User: What is the starting design, and how does it sit on its target?
The target is a DUF6916 domain-containing protein from Pseudomonas, possibly one domain of it: MSREDIHTVPSQAELERADPQGFVLQVAPGQGIRVTLAGVYPEVAMNERYECYSFVLSLPEGVALPSQVYRLFGPEQQAWLLLLTPVMPGADGRPLLEAVIHREKAAQQ
The starting binder is a nanobody: QVQLQESGGGLVQAGGSLRLSCAASGSISSNGQRTWYRQAPGKQREWVATMVPEEFTVYASSVEGRFTLSRDNAKNTVYLQMNSLKPEDTAVYYCNLGVNGRQYWGQGTQVTVSS

Predicted starting complex, target first:
């Protein structure tokens, strides 16, 4: 599998500003589901040149998805390829998928 | 510069139909992501449907099977066909265009469904 372009992952700031209701997850060719950004969490990066964070997507009730790479669409026509892994369901019982992002800080600074 | 114009709202009896239009003008790609939201008085804005160009369309469960998005690329217009309307569908409907890392909003069109 070819290395992903660093521009294909969302930045932490991008996720924190986003409309959490505006995300769509592709689950099969030609098929998507609406997902909700349930949280964005800072994590400890390997060094000062990197940032590390995780985020969690809440899935519709009764939807179970395996750990794999998915295409995620953001509210501003963003498209990302991300490894999403099931974690413990939320307090409301909805299934959750988590991404952990380790990335070199972008030149936006 | 992008401008969105919604139209097609109005008053309709329960069980009836309306077709909303969202025309985009200005310097834009016709293939931007189109989303409809609605907002009833005193309530938070609710997502209704999203068309991801050349991929798929996704609907809120409350409208799935009753509402259909379609697109006319020649007119740079997206339509929301609303069938089997219920009083709960009463709201101002807003069109949103997501393209090139930006979102654009129309002014909204009122839909009122009487019982």
């Amino acid at each position: 599998m070819s290395r992903e372009d660093i521009h294909t992952v969302p930045s932490q700031a991008e996720l924190e500003r986003a409309d959490p209701q505006g995300f769509v997850l592709q689950v099969a060719p030609g098929q998507g589901i609406r997902v909700t950004l349930a949280g964005v969490y800072p994590e400890v990066a390997m060094n000062e040149r990197y940032e590390c964070y995780s985020f969690v997507l809440s899935l519709p009730e009764g939807v179970a998805l395996p750990s794999q790479v998915y295409r995620l669409f953001g509210p501003e026509q963003q498209a990302w390829l991300l490894l999403l892994t099931p974690v413990m369901p939320g307090a409301d019982g909805r299934p959750l998928l988590e991404a952990v992002i380790h990335r070199e800080k972008a030149a936006q600074q | 510069q992008v401008q969105l114009q919604e139209s097609g709202g109005g008053l309709v009896q329960a069980g009836g139909s309306l077709r909303l239009s969202c025309a985009a003008s200005g310097s834009i790609s016709s293939n931007g992501q189109r989303t409809w939201y609605r907002q009833a008085p005193g309530k938070q804005r609710e997502w209704v449907a999203t068309m991801v160009p050349e991929e798929f369309t996704v609907y809120a469960s409350s409208v799935e099977g009753r509402f259909t998005l379609s697109r006319d690329n020649a007119k740079n217009t997206v339509y929301l066909q609303m069938n089997s309307l219920k009083p709960e569908d009463t709201a101002v409907y807003y069109c949103n265009l997501g393209v090139n890392g930006r979102q654009y909003w129309g002014q909204g069109t009122q839909v009122t469904v009487s019982s």

Advisor: All structures and binding outcomes here are computational estimates, and none has been measured. Numbering is sequential along each chain, with no antibody scheme.

CDR2 lies on the target's strands. Its Phe56 touches target Val24, Gln26, Gly30, Gln31, Gly32 and Phe73, and its Glu55 forms a salt bridge with target Arg71. CDR1 and CDR3 meet the target stretch from Gly74 to Gln77, while framework Tyr37 and Trp47 reach target Asp19 and Arg34, respectively.

User: What do F56T and Q103N do in the first trial?

Advisor: Predicted binding is far weaker, and the start remains the current lead. No reliable pose emerges. Threonine probably cannot cover the patch under the binder's Phe56, though shortening Gln103, which rested on target Pro75, may also matter.

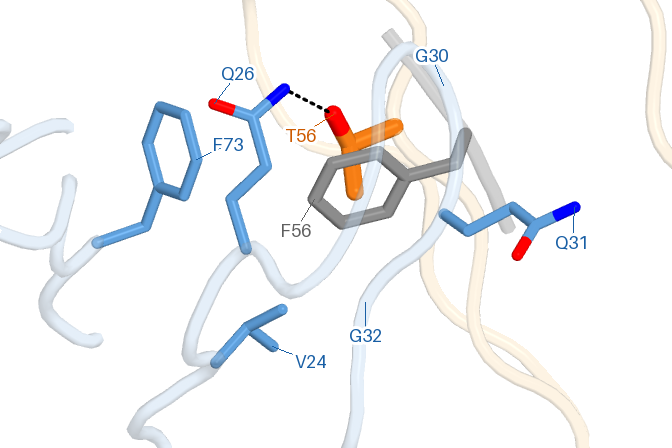
F56T near target Val24, Gln26 and Phe73, with the old side chain gray, the new one orange and target residues blue. Dashes in these pictures mark polar contacts in a single prediction; a bond that most other predictions lack is treated as absent in the text.

User: And G101Y with R102Y?

Advisor: The variant ranks lower, and its placement is uncertain. The binder's Gly101 made a backbone hydrogen bond with target Glu76, which Arg102 only grazed. Two bulky rings may disturb that close approach.

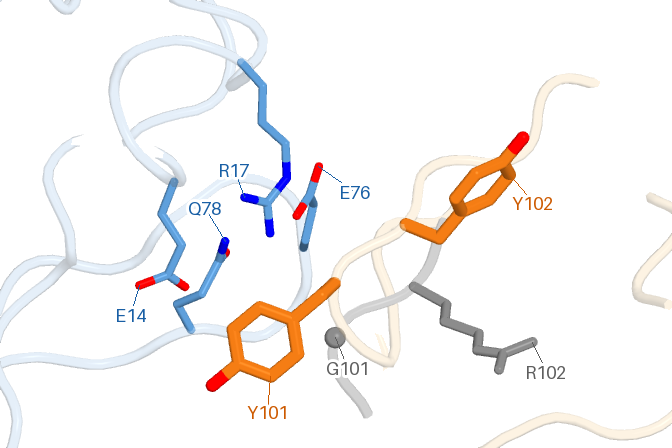
G101Y and R102Y with target Glu14, Arg17, Glu76 and Gln78.

User: What about N31D, F56L and V58Y?

Advisor: Predicted affinity falls sharply, with no dependable pose. Three binder contacts are at stake: Asn31 with target Gln77, Phe56 with the strands, and Val58 with target Gly32 and Ile33. Their effects cannot be separated.

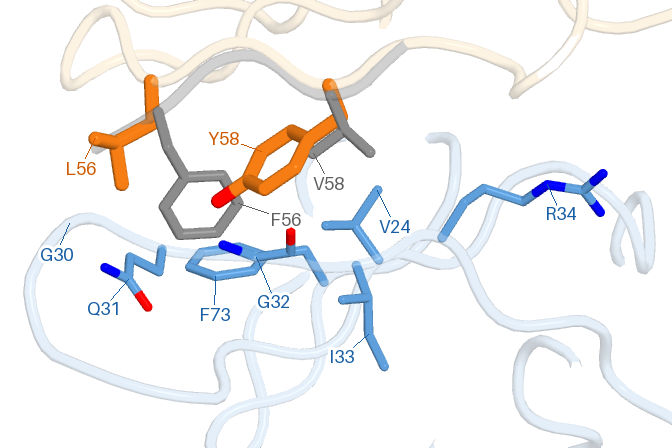
F56L and V58Y, laid onto the earlier pose, near target Val24, Ile33 and Phe73.

User: How do Q33M and N100A fare?

Advisor: This design ranks higher and becomes the current lead. Binder position 33 trades a hydrogen bond to target Gly74's backbone for packing against target Gln77, which may suit a flexible, nonpolar methionine. Position 100 skims target Glu76 and Gln77 before and after, so neither edit can take sole credit.

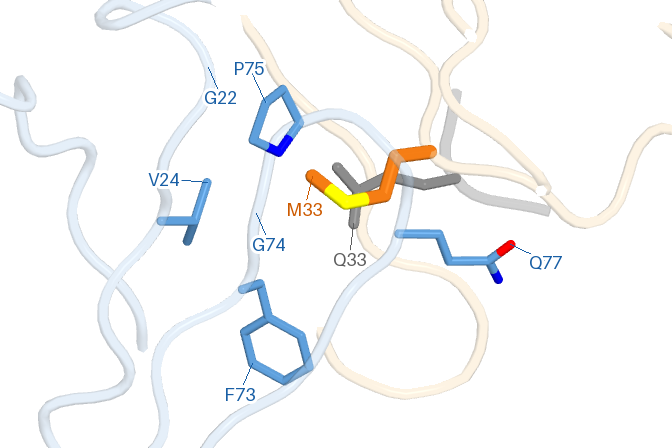
Q33M among target Phe73, Gly74, Pro75 and Gln77.

User: What follows from G32N, V58R and G101S?

Advisor: Predicted binding is much weaker, and the pose is unresolved. Both binder glycines touched the target only lightly, whereas Val58 sat against target Gly32 and Ile33. A long, charged arginine could fit poorly there, although losing a glycine could also strain a loop.

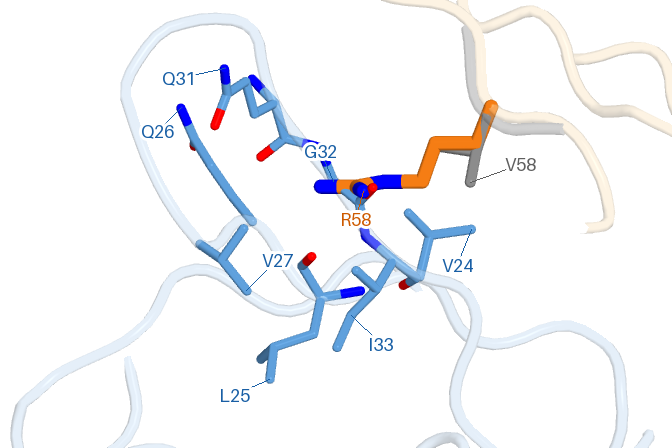
V58R, laid onto the earlier pose, near target Gln31, Gly32 and Ile33.

User: And G32H with R102T?

Advisor: Predicted affinity rises, and both edits carry into the current lead. The binder's His32 packs against target Gln77, which glycine hardly reached, while position 102 stays marginal. Binder Met33 and Gly98 gain backbone hydrogen bonds to Gln77, as does Gly101 to target Glu76. These plausibly outweigh the lost contacts of binder Asn31 and Met33's packing with Gln77, and of Glu55 with target Phe73.

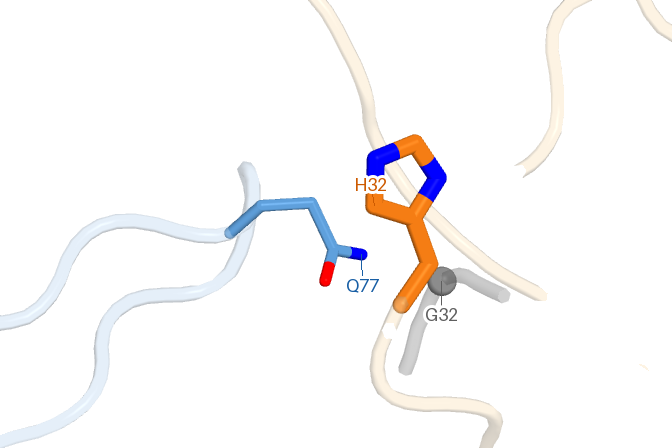
G32H beside target Gln77.

User: What happens with H32A and F56G?

Advisor: The result ranks far lower and has no trustworthy pose. The binder loses one ring against target Gln77 and another across the strands, and such small replacements presumably leave both surfaces uncovered.

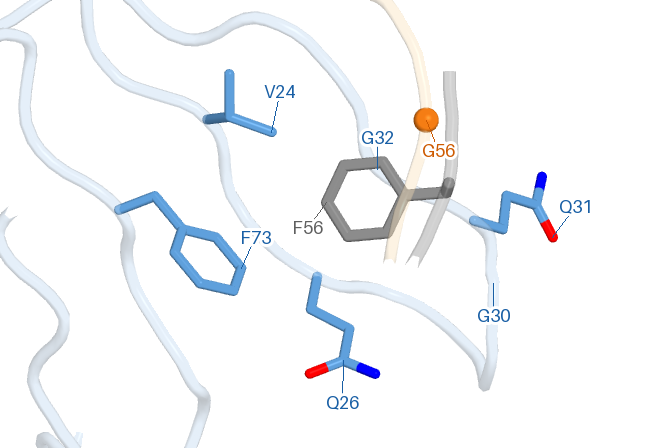
F56G near target Val24, Gln26 and Phe73.

User: How about L97V and G98D?

Advisor: Predicted affinity falls steeply. Binder position 97 loses its faint touch on target Gln77, and position 98 its backbone hydrogen bond to that residue. The new Asp98 packs on target Pro75 but lies near target Asp19, where like charges probably repel. Binder Met33 and Thr50 also lose packing on the strands, though Glu55 regains some.

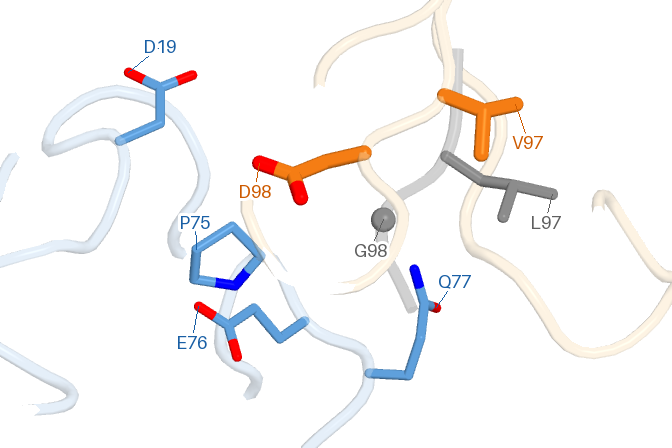
G98D and L97V with target Asp19, Pro75, Glu76 and Gln77.

User: What do H32Y, E54G and A100N give?

Advisor: Predicted binding is stronger, making this the current lead. The binder's Tyr32 packs against target Gln77 as histidine did, perhaps helped by its broader ring. Position 54 has no stable contact either way, the restored Asn100 just brushes target Glu76, and Met33 loses packing with target Phe73. The contacts do not explain the gain.

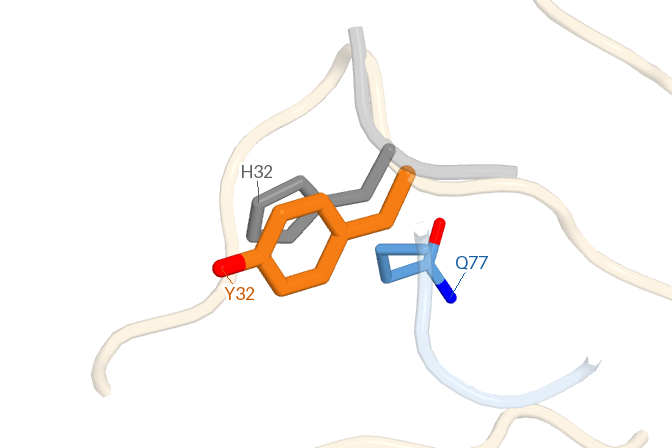
H32Y beside target Gln77.

User: And Y32G, M33R and G101S?

Advisor: That combination ranks much lower, with no clear pose. It strips the binder's ring from target Gln77 and alters both Met33 and Gly101, whose backbones bonded to target Gln77 and Glu76. Even backbone bonds can depend on side chains that let a loop settle.

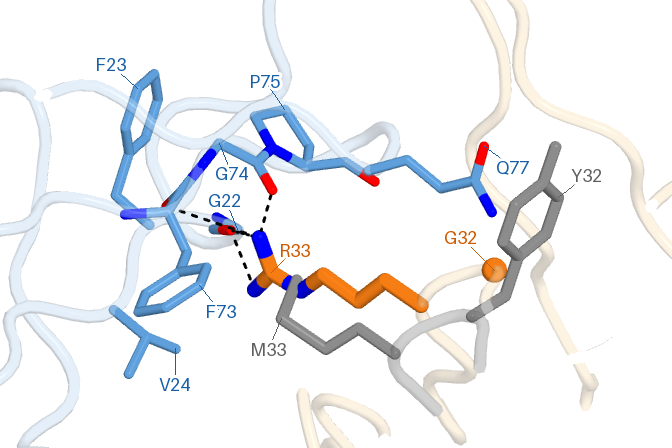
M33R and Y32G near target Val24, Phe73 and Gln77.

User: What about M33K, T50V and G101S?

Advisor: Predicted affinity falls a long way, and the binder cannot be placed reliably. Binder Met33 and Gly101 change again, along with Thr50, which lay against target Val24. A charge at 33 may be unwelcome near the nonpolar strand residues, but G101S is an equally possible cause.

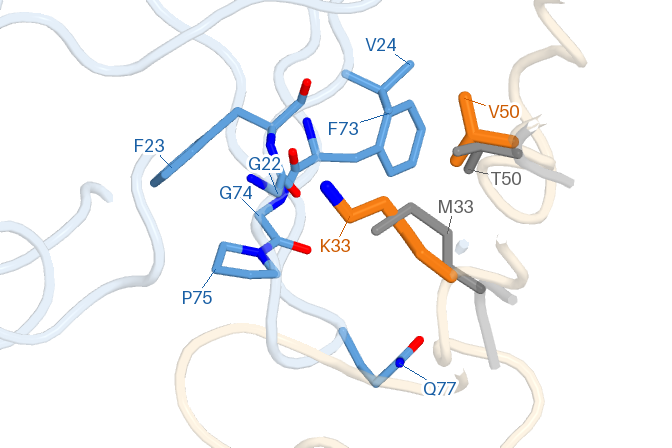
M33K and T50V, laid onto the earlier pose, near target Val24, Phe73 and Gln77.

User: How does G98V with N100A compare?

Advisor: It ranks far lower. The binder's Val98 packs on target Glu76 and Ala100 makes a backbone hydrogen bond to it, but positions 98 and 33 lose their bonds to target Gln77. Extra packing on target Val24 and Phe73 does not compensate. Since an earlier lead tolerated Ala100, valine is the likelier cause.

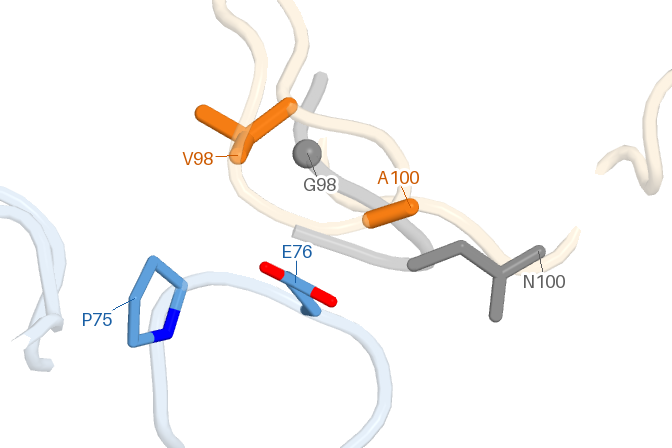
G98V and N100A beside target Pro75 and Glu76.

User: And Y32T, V52I and G98K?

Advisor: Predicted binding is far weaker, with no convincing pose. The binder's Tyr32 and Gly98 both engaged target Gln77, and Val52 met target Phe73. Lysine might complement nearby target Asp19 and Glu76, but any benefit is hidden, perhaps by crowding or the lost ring.

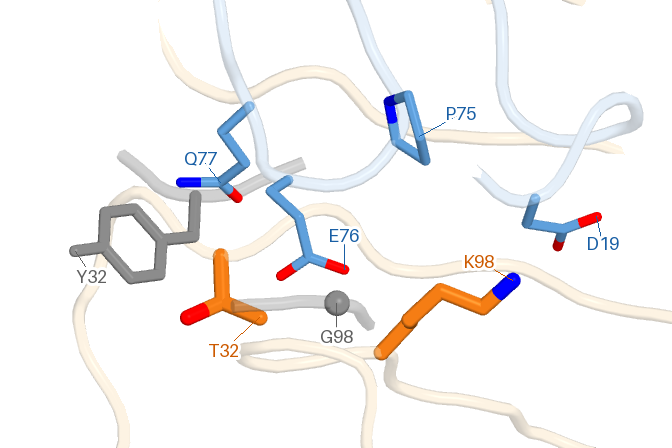
G98K and Y32T with target Asp19, Pro75, Glu76 and Gln77.

User: What comes of Y32N and V52D?

Advisor: Predicted affinity falls heavily, and the binding mode is uncertain. Asparagine offers target Gln77 less surface than tyrosine did. Aspartate puts a charge where the binder's Val52 met target Phe73, probably a costly place to shed water.

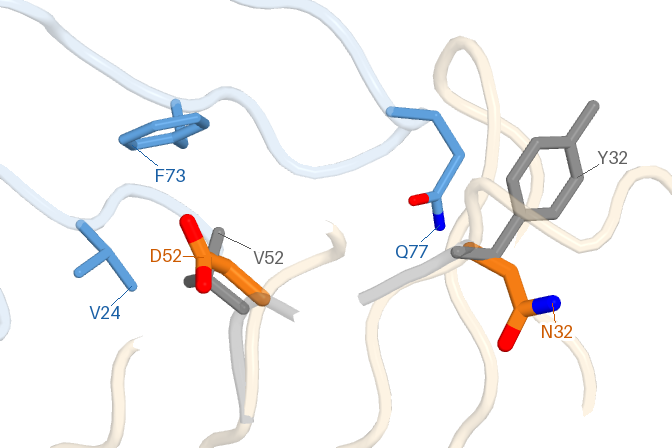
V52D and Y32N, laid onto the earlier pose, with target Val24, Phe73 and Gln77.

User: What about F56I, G98S and N100L?

Advisor: The variant ranks much lower. The binder's Ile56 keeps part of phenylalanine's footprint but misses target Val24 and Gly32, and Glu55 loses its salt bridge to target Arg71. Ser98 keeps the backbone bond to target Gln77, and Leu100 adds one to target Glu76. Despite other new contacts, the losses in CDR2 may dominate.

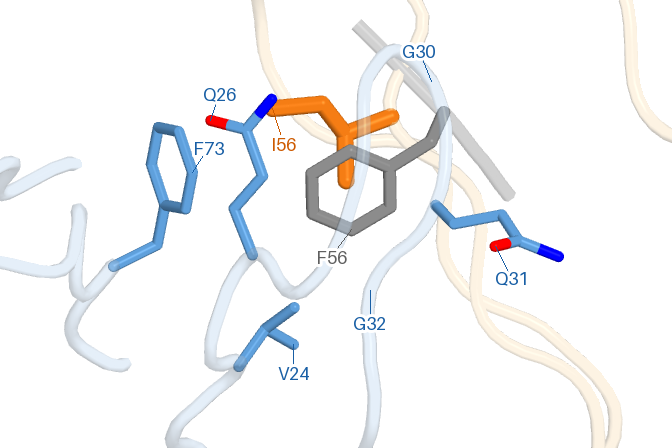
F56I near target Val24, Gln26, Gly32 and Phe73.

User: And G98L with V99L?

Advisor: Predicted binding is much weaker, and no pose is well supported. The binder's Gly98 bonded to target Gln77 through its backbone, while Val99 scarcely met target Glu76. Larger side chains may keep CDR3 from lying so close.

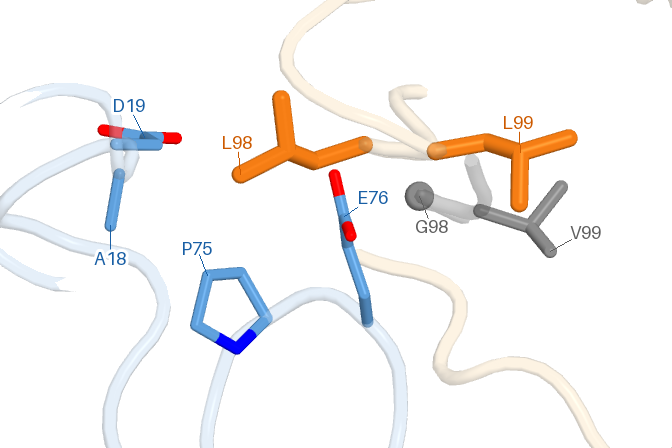
G98L and V99L near target Asp19, Pro75 and Glu76.

User: Which design is best overall?

Advisor: The design from the ninth trial ranks far higher than the start, with a moderately confident predicted interface. Its net edits are G32Y, Q33M, E54G and R102T.
Its sequence is: QVQLQESGGGLVQAGGSLRLSCAASGSISSNYMRTWYRQAPGKQREWVATMVPGEFTVYASSVEGRFTLSRDNAKNTVYLQMNSLKPEDTAVYYCNLGVNGTQYWGQGTQVTVSS

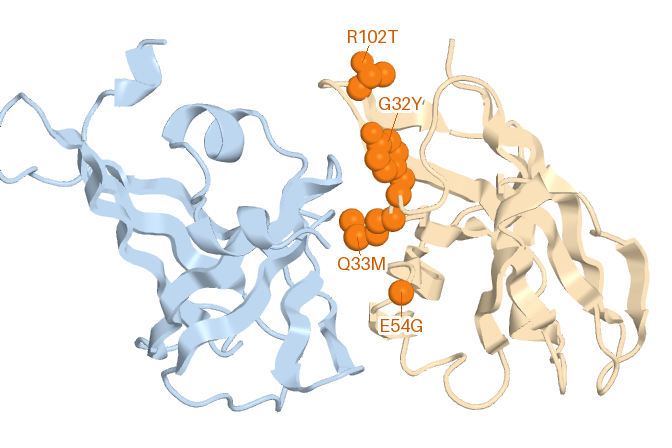
The final complex, with the target pale blue, the binder pale orange and side chains that differ from the start as orange spheres.

User: What does this target want from a binder?

Advisor: The predictions favor covering its strands while holding its Glu76 and Gln77 through backbone hydrogen bonds.

On the strands, they favor the broad ring of binder Phe56 over target Val24 and Phe73, flanked by compact, uncharged Thr50, Val52 and Val58. Binder Glu55 supplies an acid for target Arg71, and Trp47 a large ring for target Arg34.

Around target Gln77 and Glu76, they favor an aromatic residue at binder position 32, methionine at 33, and glycines at 98 and 101, probably to allow a close backbone approach.

They disfavor shrinking the rings at 32 and 56, placing charges at 33, 52 or 58, and replacing either CDR3 glycine, notably with an acid near target Asp19. Every trial combines edits, so each of these preferences is an inference.